# Design review of a minibinder against GreA

The target is transcription elongation factor GreA from Candidatus Berkelbacteria. The site on it combines a largely hydrophobic patch, formed by strands and the start of a helix, with several neighboring loops. The binder is a 70-residue protein with three helices. Every structure and binding outcome here is computed, not measured by experiment.

Target sequence: MMEEIILTDSGREKLEAELVKLKNEDLKEVAEQIKSARELGDLSENADYHQAREKQAFIAGKIAEIEYKLSHGRMADKKGGGGVVAIGSHVILKSTDGEEEYDIVGATEADPLAGKISVSSPIAKAIMGHKSGDKVEVETPAGEQKFKIKKIT

Starting binder: GKEREKLILERFPMALRLFGNLLALFDVDVTPEEMAEIKKKLRKIAASAKDKKDLKKKVKAFFIEFMASR

Folding the sequences together gives this model.
């Protein structure tokens, strides 16, 4: 099965920051824990040693997972900030009732009350591929709504 | 009363649009029976809201309750 990993700019930055911490801080901490456990030379040292080795393996696995995502993930297609609405875009929509701001995200990242709407939602589908200044109509259960795309970033 | 009916006529269309946008944001379908109950409650909100800001707040609160009860 082909697995596609989609990264936003902020998602990539988060993964890169986590990778740096794991490599530069957590690996160093666990190496020190292993060293300390070996220097004690008793039965409690054996339990601490095994726990530290398990943590080291967990950290190494986490590093490999993140490196895989960074190497094989595709950046969300950003066709120019302010060009067209795409996944990863931040949009300001204007209606007769005011303005609303949304981030266009994948379904698993959706949190509409926080302004993160899925690409599959009716509002996102209606504005996808449109430019700043465009007017769109969105069918809602309460009726058809009209929006103007004020800004794309 | 007369005052109450005026407020409903002025505010209900906005309340309905706001709720409809929330349904669309969450990709939620409702039955005709649910929509009728939604409209009934939105008329009460339109009559009781102090201003447009309060209307938006009350509509959002009602939406959260609606989603929790489904």
């Amino acid at each position: 099965m082909m697995e596609e990993i989609i990264l936003t700019d902020s998602g990539r930055e988060k993964l890169e920051a986590e990778l740096v911490k794991l490599k530069n801080e957590d690996l160093k901490e666990v190496a020190e824990q292993i060293k300390s456990a070996r220097e004690l030379g008793d039965l409690s040292e054996n339990a601490d040693y095994h726990q530290a080795r398990e943590k080291q393996a967990f950290i190494a696995g986490k590093i490999a997972e993140i490196e895989y995502k960074l190497s094989h993930g595709r950046m969300a297609d950003k066709k120019g900030g302010g060009g067209v609405v795409a996944i990863g875009s931040h949009v300001i929509l204007k209606s007769t009732d005011g303005e609303e701001e949304y981030d266009i995200v994948g379904a698993t990242e959706a949190d509409p009350l926080a302004g993160k709407i899925s690409v599959s939602s009716p509002i996102a589908k209606a504005i996808m591929g449109h430019k700043s200044g465009d007017k769109v109509e969105v069918e809602t259960p309460a009726g058809e709504q009209k929006f103007k795309i004020k800004k794309i970033t | 009363g007369k005052e109450r009916e005026k407020l409903i006529l002025e505010r209900f269309p906005m309340a309905l649009r706001l709720f409809g946008n929330l349904l669309a944001l969450f990709d939620v379908d409702v039955t005709p029976e649910e929509m009728a109950e939604i409209k009934k409650k939105l008329r009460k909100i339109a009559a009781s809201a102090k201003d447009k800001k309060d209307l938006k707040k009350k509509v959002k609160a009602f939406f959260i309750e609606f989603m929790a009860s489904r």

In the target, Tyr102, Ile117, Pro122, Ile123, Val138 and Phe147 make up the patch. The loops contribute Thr96 and Asp97, Pro112 and Leu113, and Thr140 through Ala142. Throughout this review, residues numbered 70 or below are the binder's, and higher numbers are the target's.

Each step mutates the working design, the best so far, and is compared with it by computational prediction.

## The first helix and its adjoining loop

Step 1 puts phenylalanine in place of Arg17, glutamine in place of Gly20, tyrosine in place of Asn21 and valine in place of Ala24. Arg17 forms a salt bridge with the target's Asp97, Ala24 rests on Pro122, Ile123 and Thr140, and the other two graze Thr140. The calculation strongly disfavors the set. No reliable pose emerges, perhaps because the helix gains bulk while losing a charge pair.

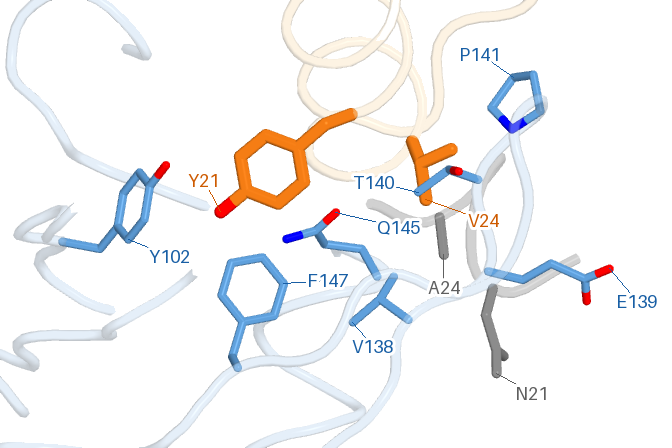
Valine in place of Ala24 and tyrosine in place of Asn21 near Val138, Thr140 and Phe147, with old side chains gray, new ones orange and target residues blue. These views use one predicted model apiece and draw its polar contacts as dashes; the discussion ignores those that don't recur across predictions.

Step 2 tries lysine in place of Gly20, histidine in place of loop residue Val30 and phenylalanine in place of Met35 in the second helix. Met35 lies against Pro141, which the other two only brush. Binding is predicted to weaken sharply. The binder's placement becomes uncertain, and one possibility is that lysine needs more room than position 20 offers.

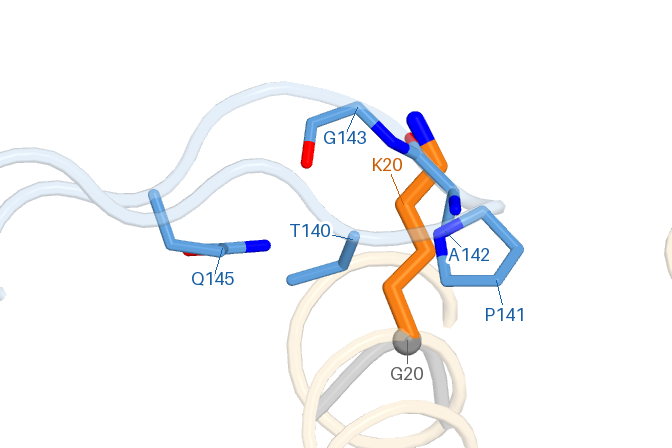
Lysine in place of Gly20, laid onto the earlier pose beside Thr140, Pro141 and Ala142.

Step 3 introduces tyrosine in place of Arg17, isoleucine in place of Val28 and tyrosine in place of Lys56. Arg17 pairs with Asp97, Lys56 in the third helix just reaches that residue, and Val28 in the loop skims Pro141. These mutations are expected to hurt badly. Without a dependable pose, the lost salt bridge is only a suspect.

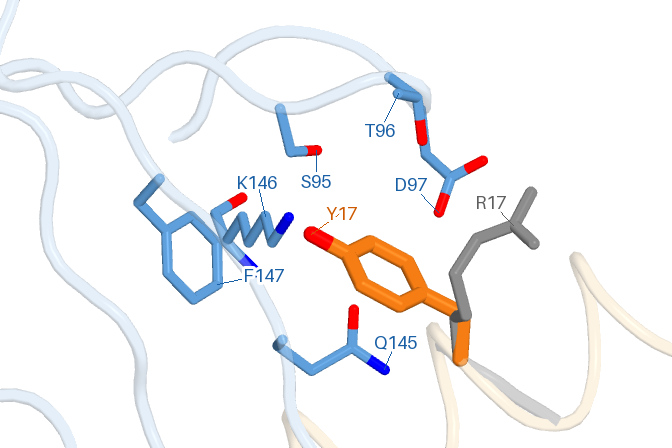
Tyrosine in place of Arg17, overlaid on the earlier pose near Asp97, Gln145 and Phe147.

Step 4 uses serine in place of Asn21, isoleucine in place of Leu23 and methionine in place of Leu25. Asn21 lightly meets Phe147, Leu23 contacts Pro141, and Leu25 sits among Tyr102, Ile117 and Ile123. The combination is predicted to impair binding. The complex is too uncertain to show why these conservative changes matter.

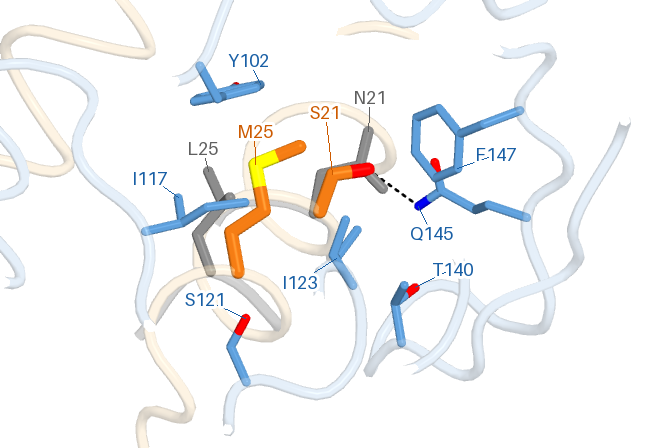
Methionine in place of Leu25 and serine in place of Asn21, with Tyr102, Ile117, Ile123 and Phe147.

## Around the target's Pro141 and Pro122

Step 5 has phenylalanine in place of Leu23, which leans on Pro141 from the first helix. Predicted binding is essentially unchanged, so the starting binder remains the working design. The ring meets the same proline, and Val30 also settles against it, apparently without adding much.

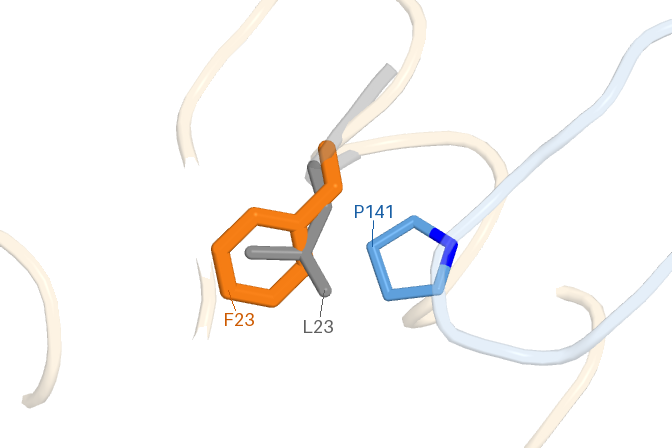
Phenylalanine in place of Leu23 beside Pro141.

Step 6 combines threonine in place of Asn21, phenylalanine in place of Leu23 and glycine in place of Asp27. Asn21 makes only glancing contacts, Leu23 rests on Pro141, and Asp27, in the loop after the first helix, lies against Pro122. The calculation strongly favors this variant, and it becomes the working design.

Thr21 now packs against Phe147, Phe23 spreads across Thr140, Pro141 and Ala142, and Gly27 scarcely reaches Pro122. Ala24 exchanges its packing with Pro122 and Thr140 for contact with Val138 and a backbone-to-backbone hydrogen bond with Ile123. Arg17 shifts its packing from Gln145 to Thr96. Removing the aspartate side chain may let the helix seat differently, but the gain belongs to the set, and phenylalanine alone makes no clear difference in step 5.

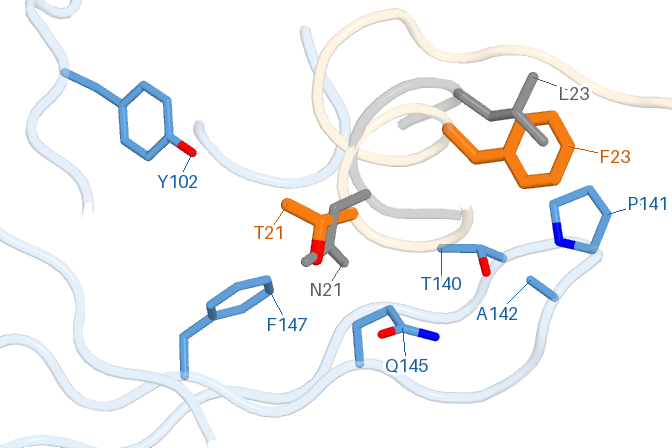
Threonine in place of Asn21 and phenylalanine in place of Leu23, with Thr140, Pro141, Ala142 and Phe147.

Step 7 tests alanine in place of Gly27, which has only marginal contact with Pro122. The mutation is expected to hurt. Alanine does pack against the proline, so extra contact is not necessarily useful. The loop may need glycine's small size or backbone freedom.

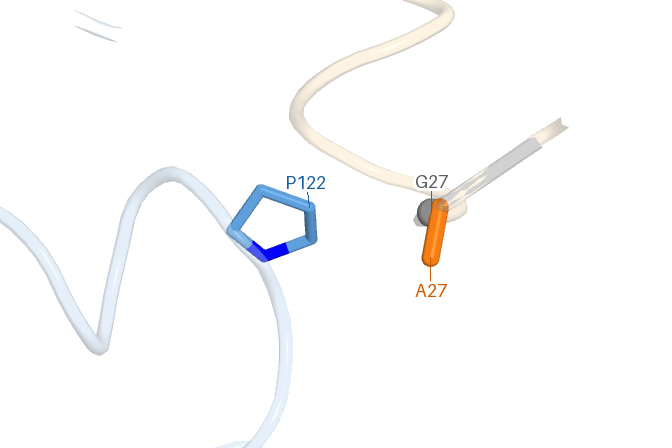
Alanine in place of Gly27 next to Pro122.

Step 8 puts valine in place of Phe23, whose ring covers Thr140 through Ala142. This is predicted to weaken binding. Valine reaches only Pro141, and Ala24 loses both its hydrogen bond and its Val138 contact. In this background, the broad ring probably helps hold the helix in position.

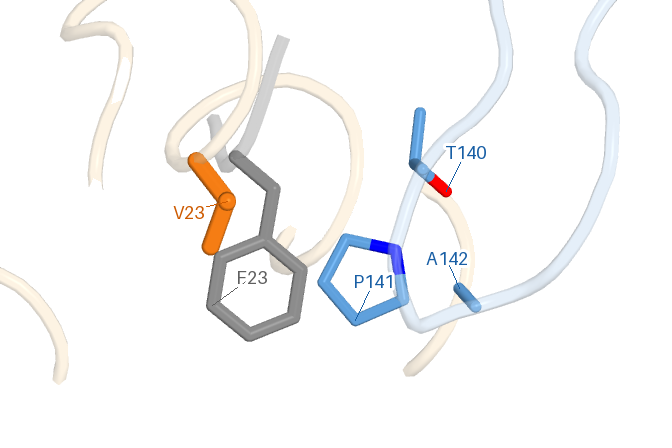
Valine in place of Phe23 against Thr140, Pro141 and Ala142.

## The hydrophobic patch and the Asp97 loop

Step 9 tries alanine in place of Leu25, a first-helix residue touching Tyr102 and Ile123. It is disfavored by the calculation. Alanine retains only Tyr102, while Phe23 loses Thr140 and Ala142. Leucine seems to fill space in the patch and support the packing nearby.

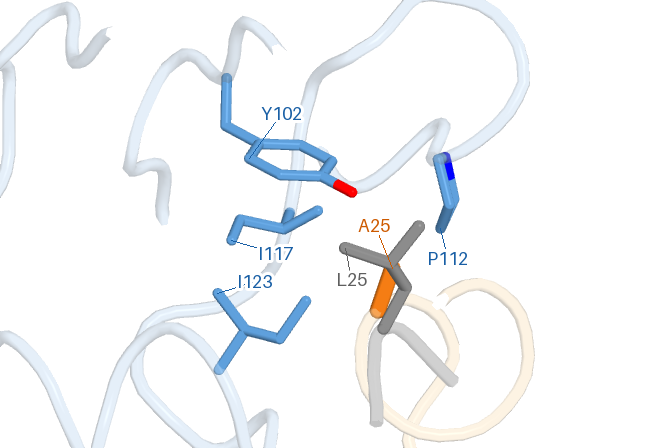
Alanine in place of Leu25 among Tyr102, Ile117 and Ile123.

Step 10 brings glutamate in place of Ala24, asparagine in place of Leu25, glutamate in place of Asp29 and alanine in place of Val30. Ala24 and Leu25 both engage Ile123, while Val30 and, faintly, Asp29 touch Pro141. The set is predicted to impair binding severely. No trustworthy pose results, plausibly because charged and polar groups are costly to bury against a hydrophobic surface.

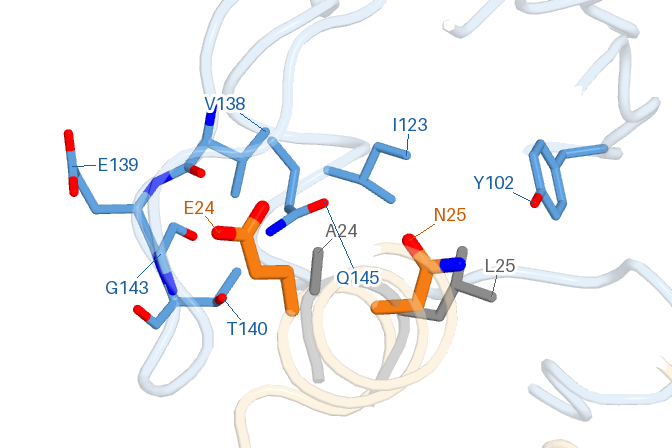
Glutamate in place of Ala24 and asparagine in place of Leu25, laid onto the earlier pose near Tyr102, Ile123 and Val138.

Step 11 has alanine in place of Arg17, serine in place of Gly27 and leucine in place of Val28. Arg17 engages Thr96 and Asp97, and the two loop residues graze Pro122 and Pro141, respectively. Much weaker binding is expected. The binder cannot be placed with confidence, though losing the salt bridge and the glycine could both contribute.

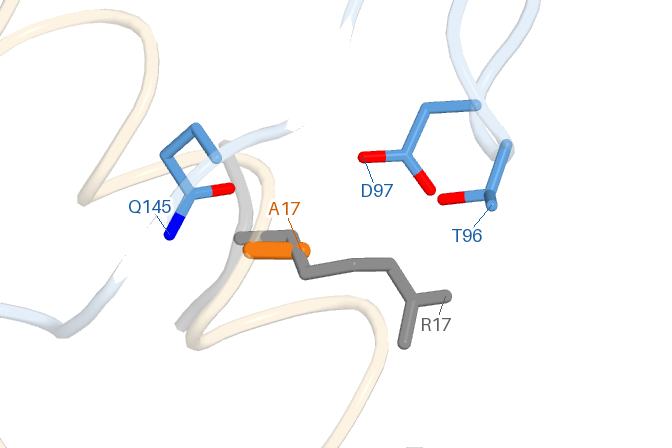
Alanine in place of Arg17 near Thr96, Asp97 and Gln145.

Step 12 introduces histidine in place of Arg17, lysine in place of Leu18 and threonine in place of Phe23. Arg17 pairs with Asp97, Leu18 has no stable partner on the target, and Phe23 covers the Pro141 loop. The calculation heavily disfavors the result. His17 hydrogen bonds to Asp97 and Gln145, and Lys18 forms a salt bridge with Glu100. However, Lys56 loses its own bridge to Glu100, Thr23 reaches only Pro141, and Ala24 loses its hydrogen bond and Val138 contact. The resemblance to step 8 suggests that new polar contacts do not compensate for a less well seated helix.

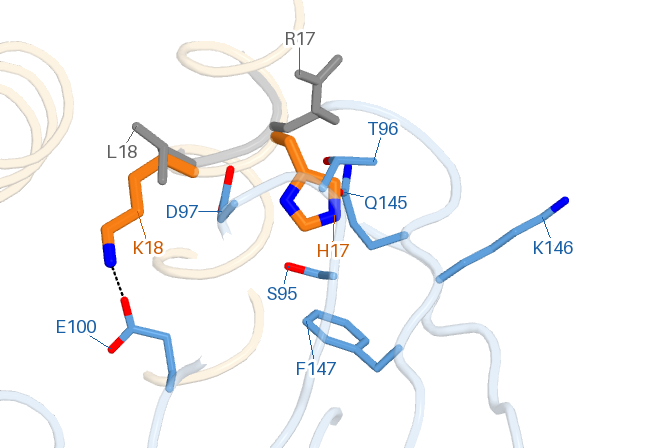
Histidine in place of Arg17 and lysine in place of Leu18, with Asp97, Glu100, Gln145 and Phe147.

Step 13 combines serine in place of Arg17, tryptophan in place of Leu25, tyrosine in place of Met35 and valine in place of Ile64. The old residues contact Asp97, the hydrophobic patch, the Pro141 loop and Leu113, respectively. Together the mutations are expected to hurt greatly. The pose is unresolved; tryptophan may overfill the patch, but its effect cannot be separated from the others.

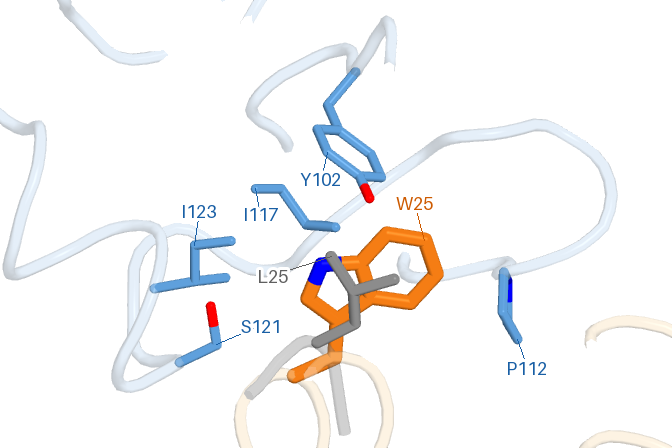
Tryptophan in place of Leu25 near Tyr102, Ile117 and Ile123.

Step 14 uses arginine in place of Phe23, alanine in place of Leu25 and methionine in place of Phe26. Phe23 covers the Pro141 loop, Leu25 meets the patch, and Phe26 lies on Pro112 and Leu113. A large loss of binding is predicted. No credible arrangement emerges, which is consistent with the separate costs of replacing Phe23 and Leu25 in steps 8 and 9.

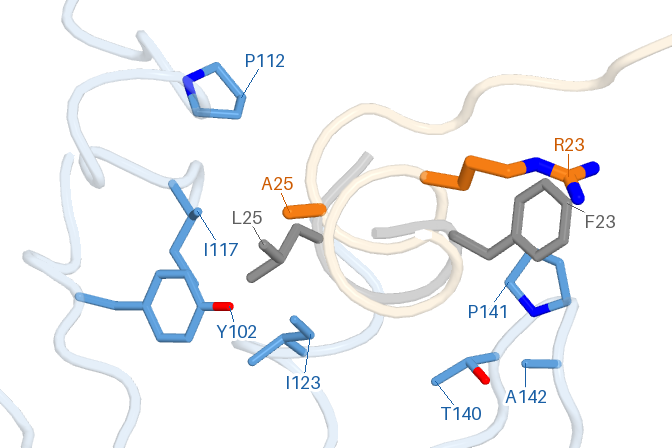
Alanine in place of Leu25 and arginine in place of Phe23, with Tyr102, Ile123 and Pro141.

Step 15 tests lysine in place of Leu16, valine in place of Ala24 and glutamine in place of Met35. Leu16 and Met35 both touch Ala142, and Ala24 hydrogen bonds to the backbone of Ile123. This variant is strongly disfavored by the calculation. As in step 1, which also includes Val24, the pose is unreliable. A branched side chain may obstruct the backbone's close approach, although neither step isolates it.

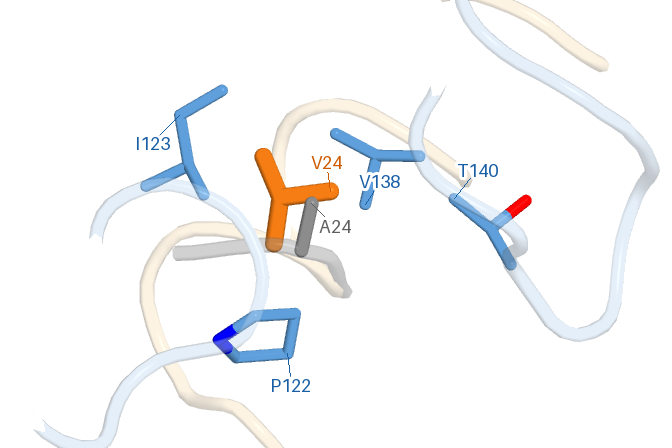
Valine in place of Ala24 among Pro122, Ile123, Val138 and Thr140.

## The Pro112 and Leu113 loop

Step 16 puts threonine in place of Phe26, which contacts Pro112 and Leu113 from the end of the first helix. The mutation is predicted to improve binding and joins the working design. Threonine keeps only Pro112, while neighboring Leu25 regains contact with Ile117. The smaller residue may let that leucine settle further into the patch.

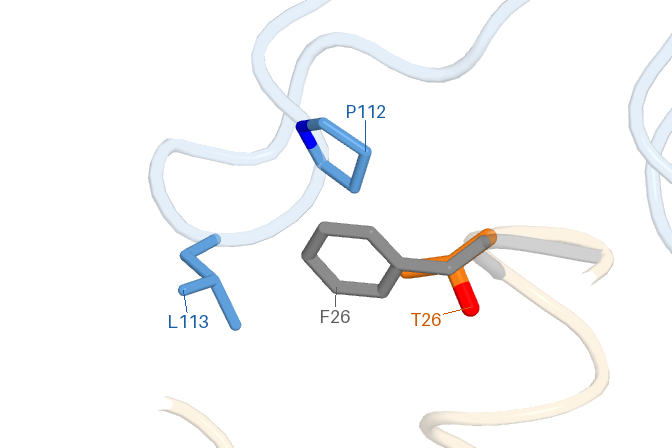
Threonine in place of Phe26 beside Pro112 and Leu113.

Step 17 brings alanine in place of Val30, arginine in place of Lys60, alanine in place of Ser69 and glutamine in place of Arg70. Val30 touches Pro141, and Lys60 in the third helix packs against Leu113 and hydrogen bonds to its backbone. The two C-terminal residues make no lasting target contact. The set is expected to help and is carried forward. Ala30 and Arg60 keep their predecessors' partners and the terminal pair gains none, so the contacts do not explain the improvement.

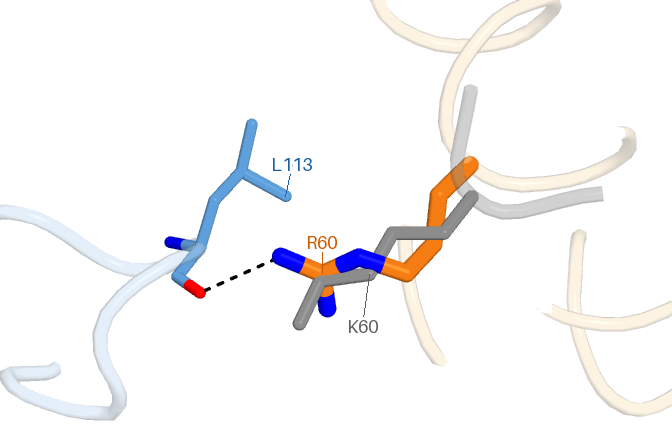
Arginine in place of Lys60 at Leu113.

## The whole interface

The best design carries the mutations of steps 6, 16 and 17. It is predicted to bind far better than the starting binder, and its interface is modelled with confidence.

Final binder: GKEREKLILERFPMALRLFGTLFALTGVDATPEEMAEIKKKLRKIAASAKDKKDLKKKVRAFFIEFMAAQ

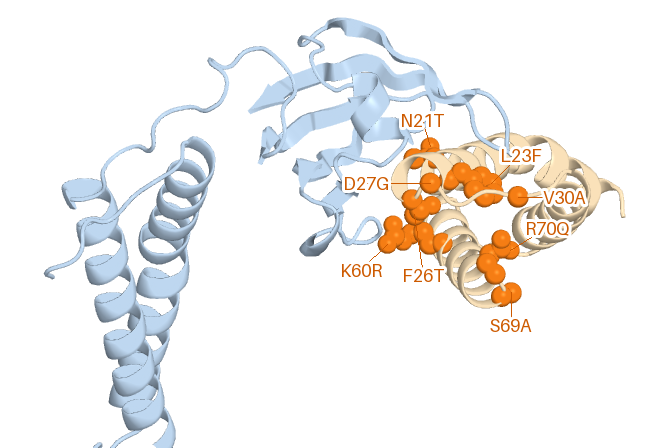
The final complex, with the target pale blue, the binder pale orange and side chains that differ from the start shown as orange spheres.

The predictions favor a first helix that fits closely against the target's hydrophobic patch. Single mutations support a broad aromatic ring at binder position 23 over the Pro141 loop, once Thr21 and Gly27 are present. They also favor leucine over alanine at 25, threonine over phenylalanine at 26, and glycine over alanine at 27.

Less directly, grouped mutations point to arginine at 17 for Asp97, threonine at 21 for Phe147, and a small alanine at 24, where the backbone hydrogen bonds to Ile123. In the model, Met14 adds packing at Asp97, and nonpolar Leu16, Ala30 and Met35 line the Pro141 loop. From the third helix, Lys56 pairs with Glu100 while Arg60 and Ile64 hold Leu113.

The calculations argue against shrinking positions 23 or 25 and against adding a side chain at 27. They also disfavor combinations that enlarge 20 or 24, remove Arg17, or put polar groups at 23 through 25, even when new hydrogen bonds or salt bridges appear elsewhere.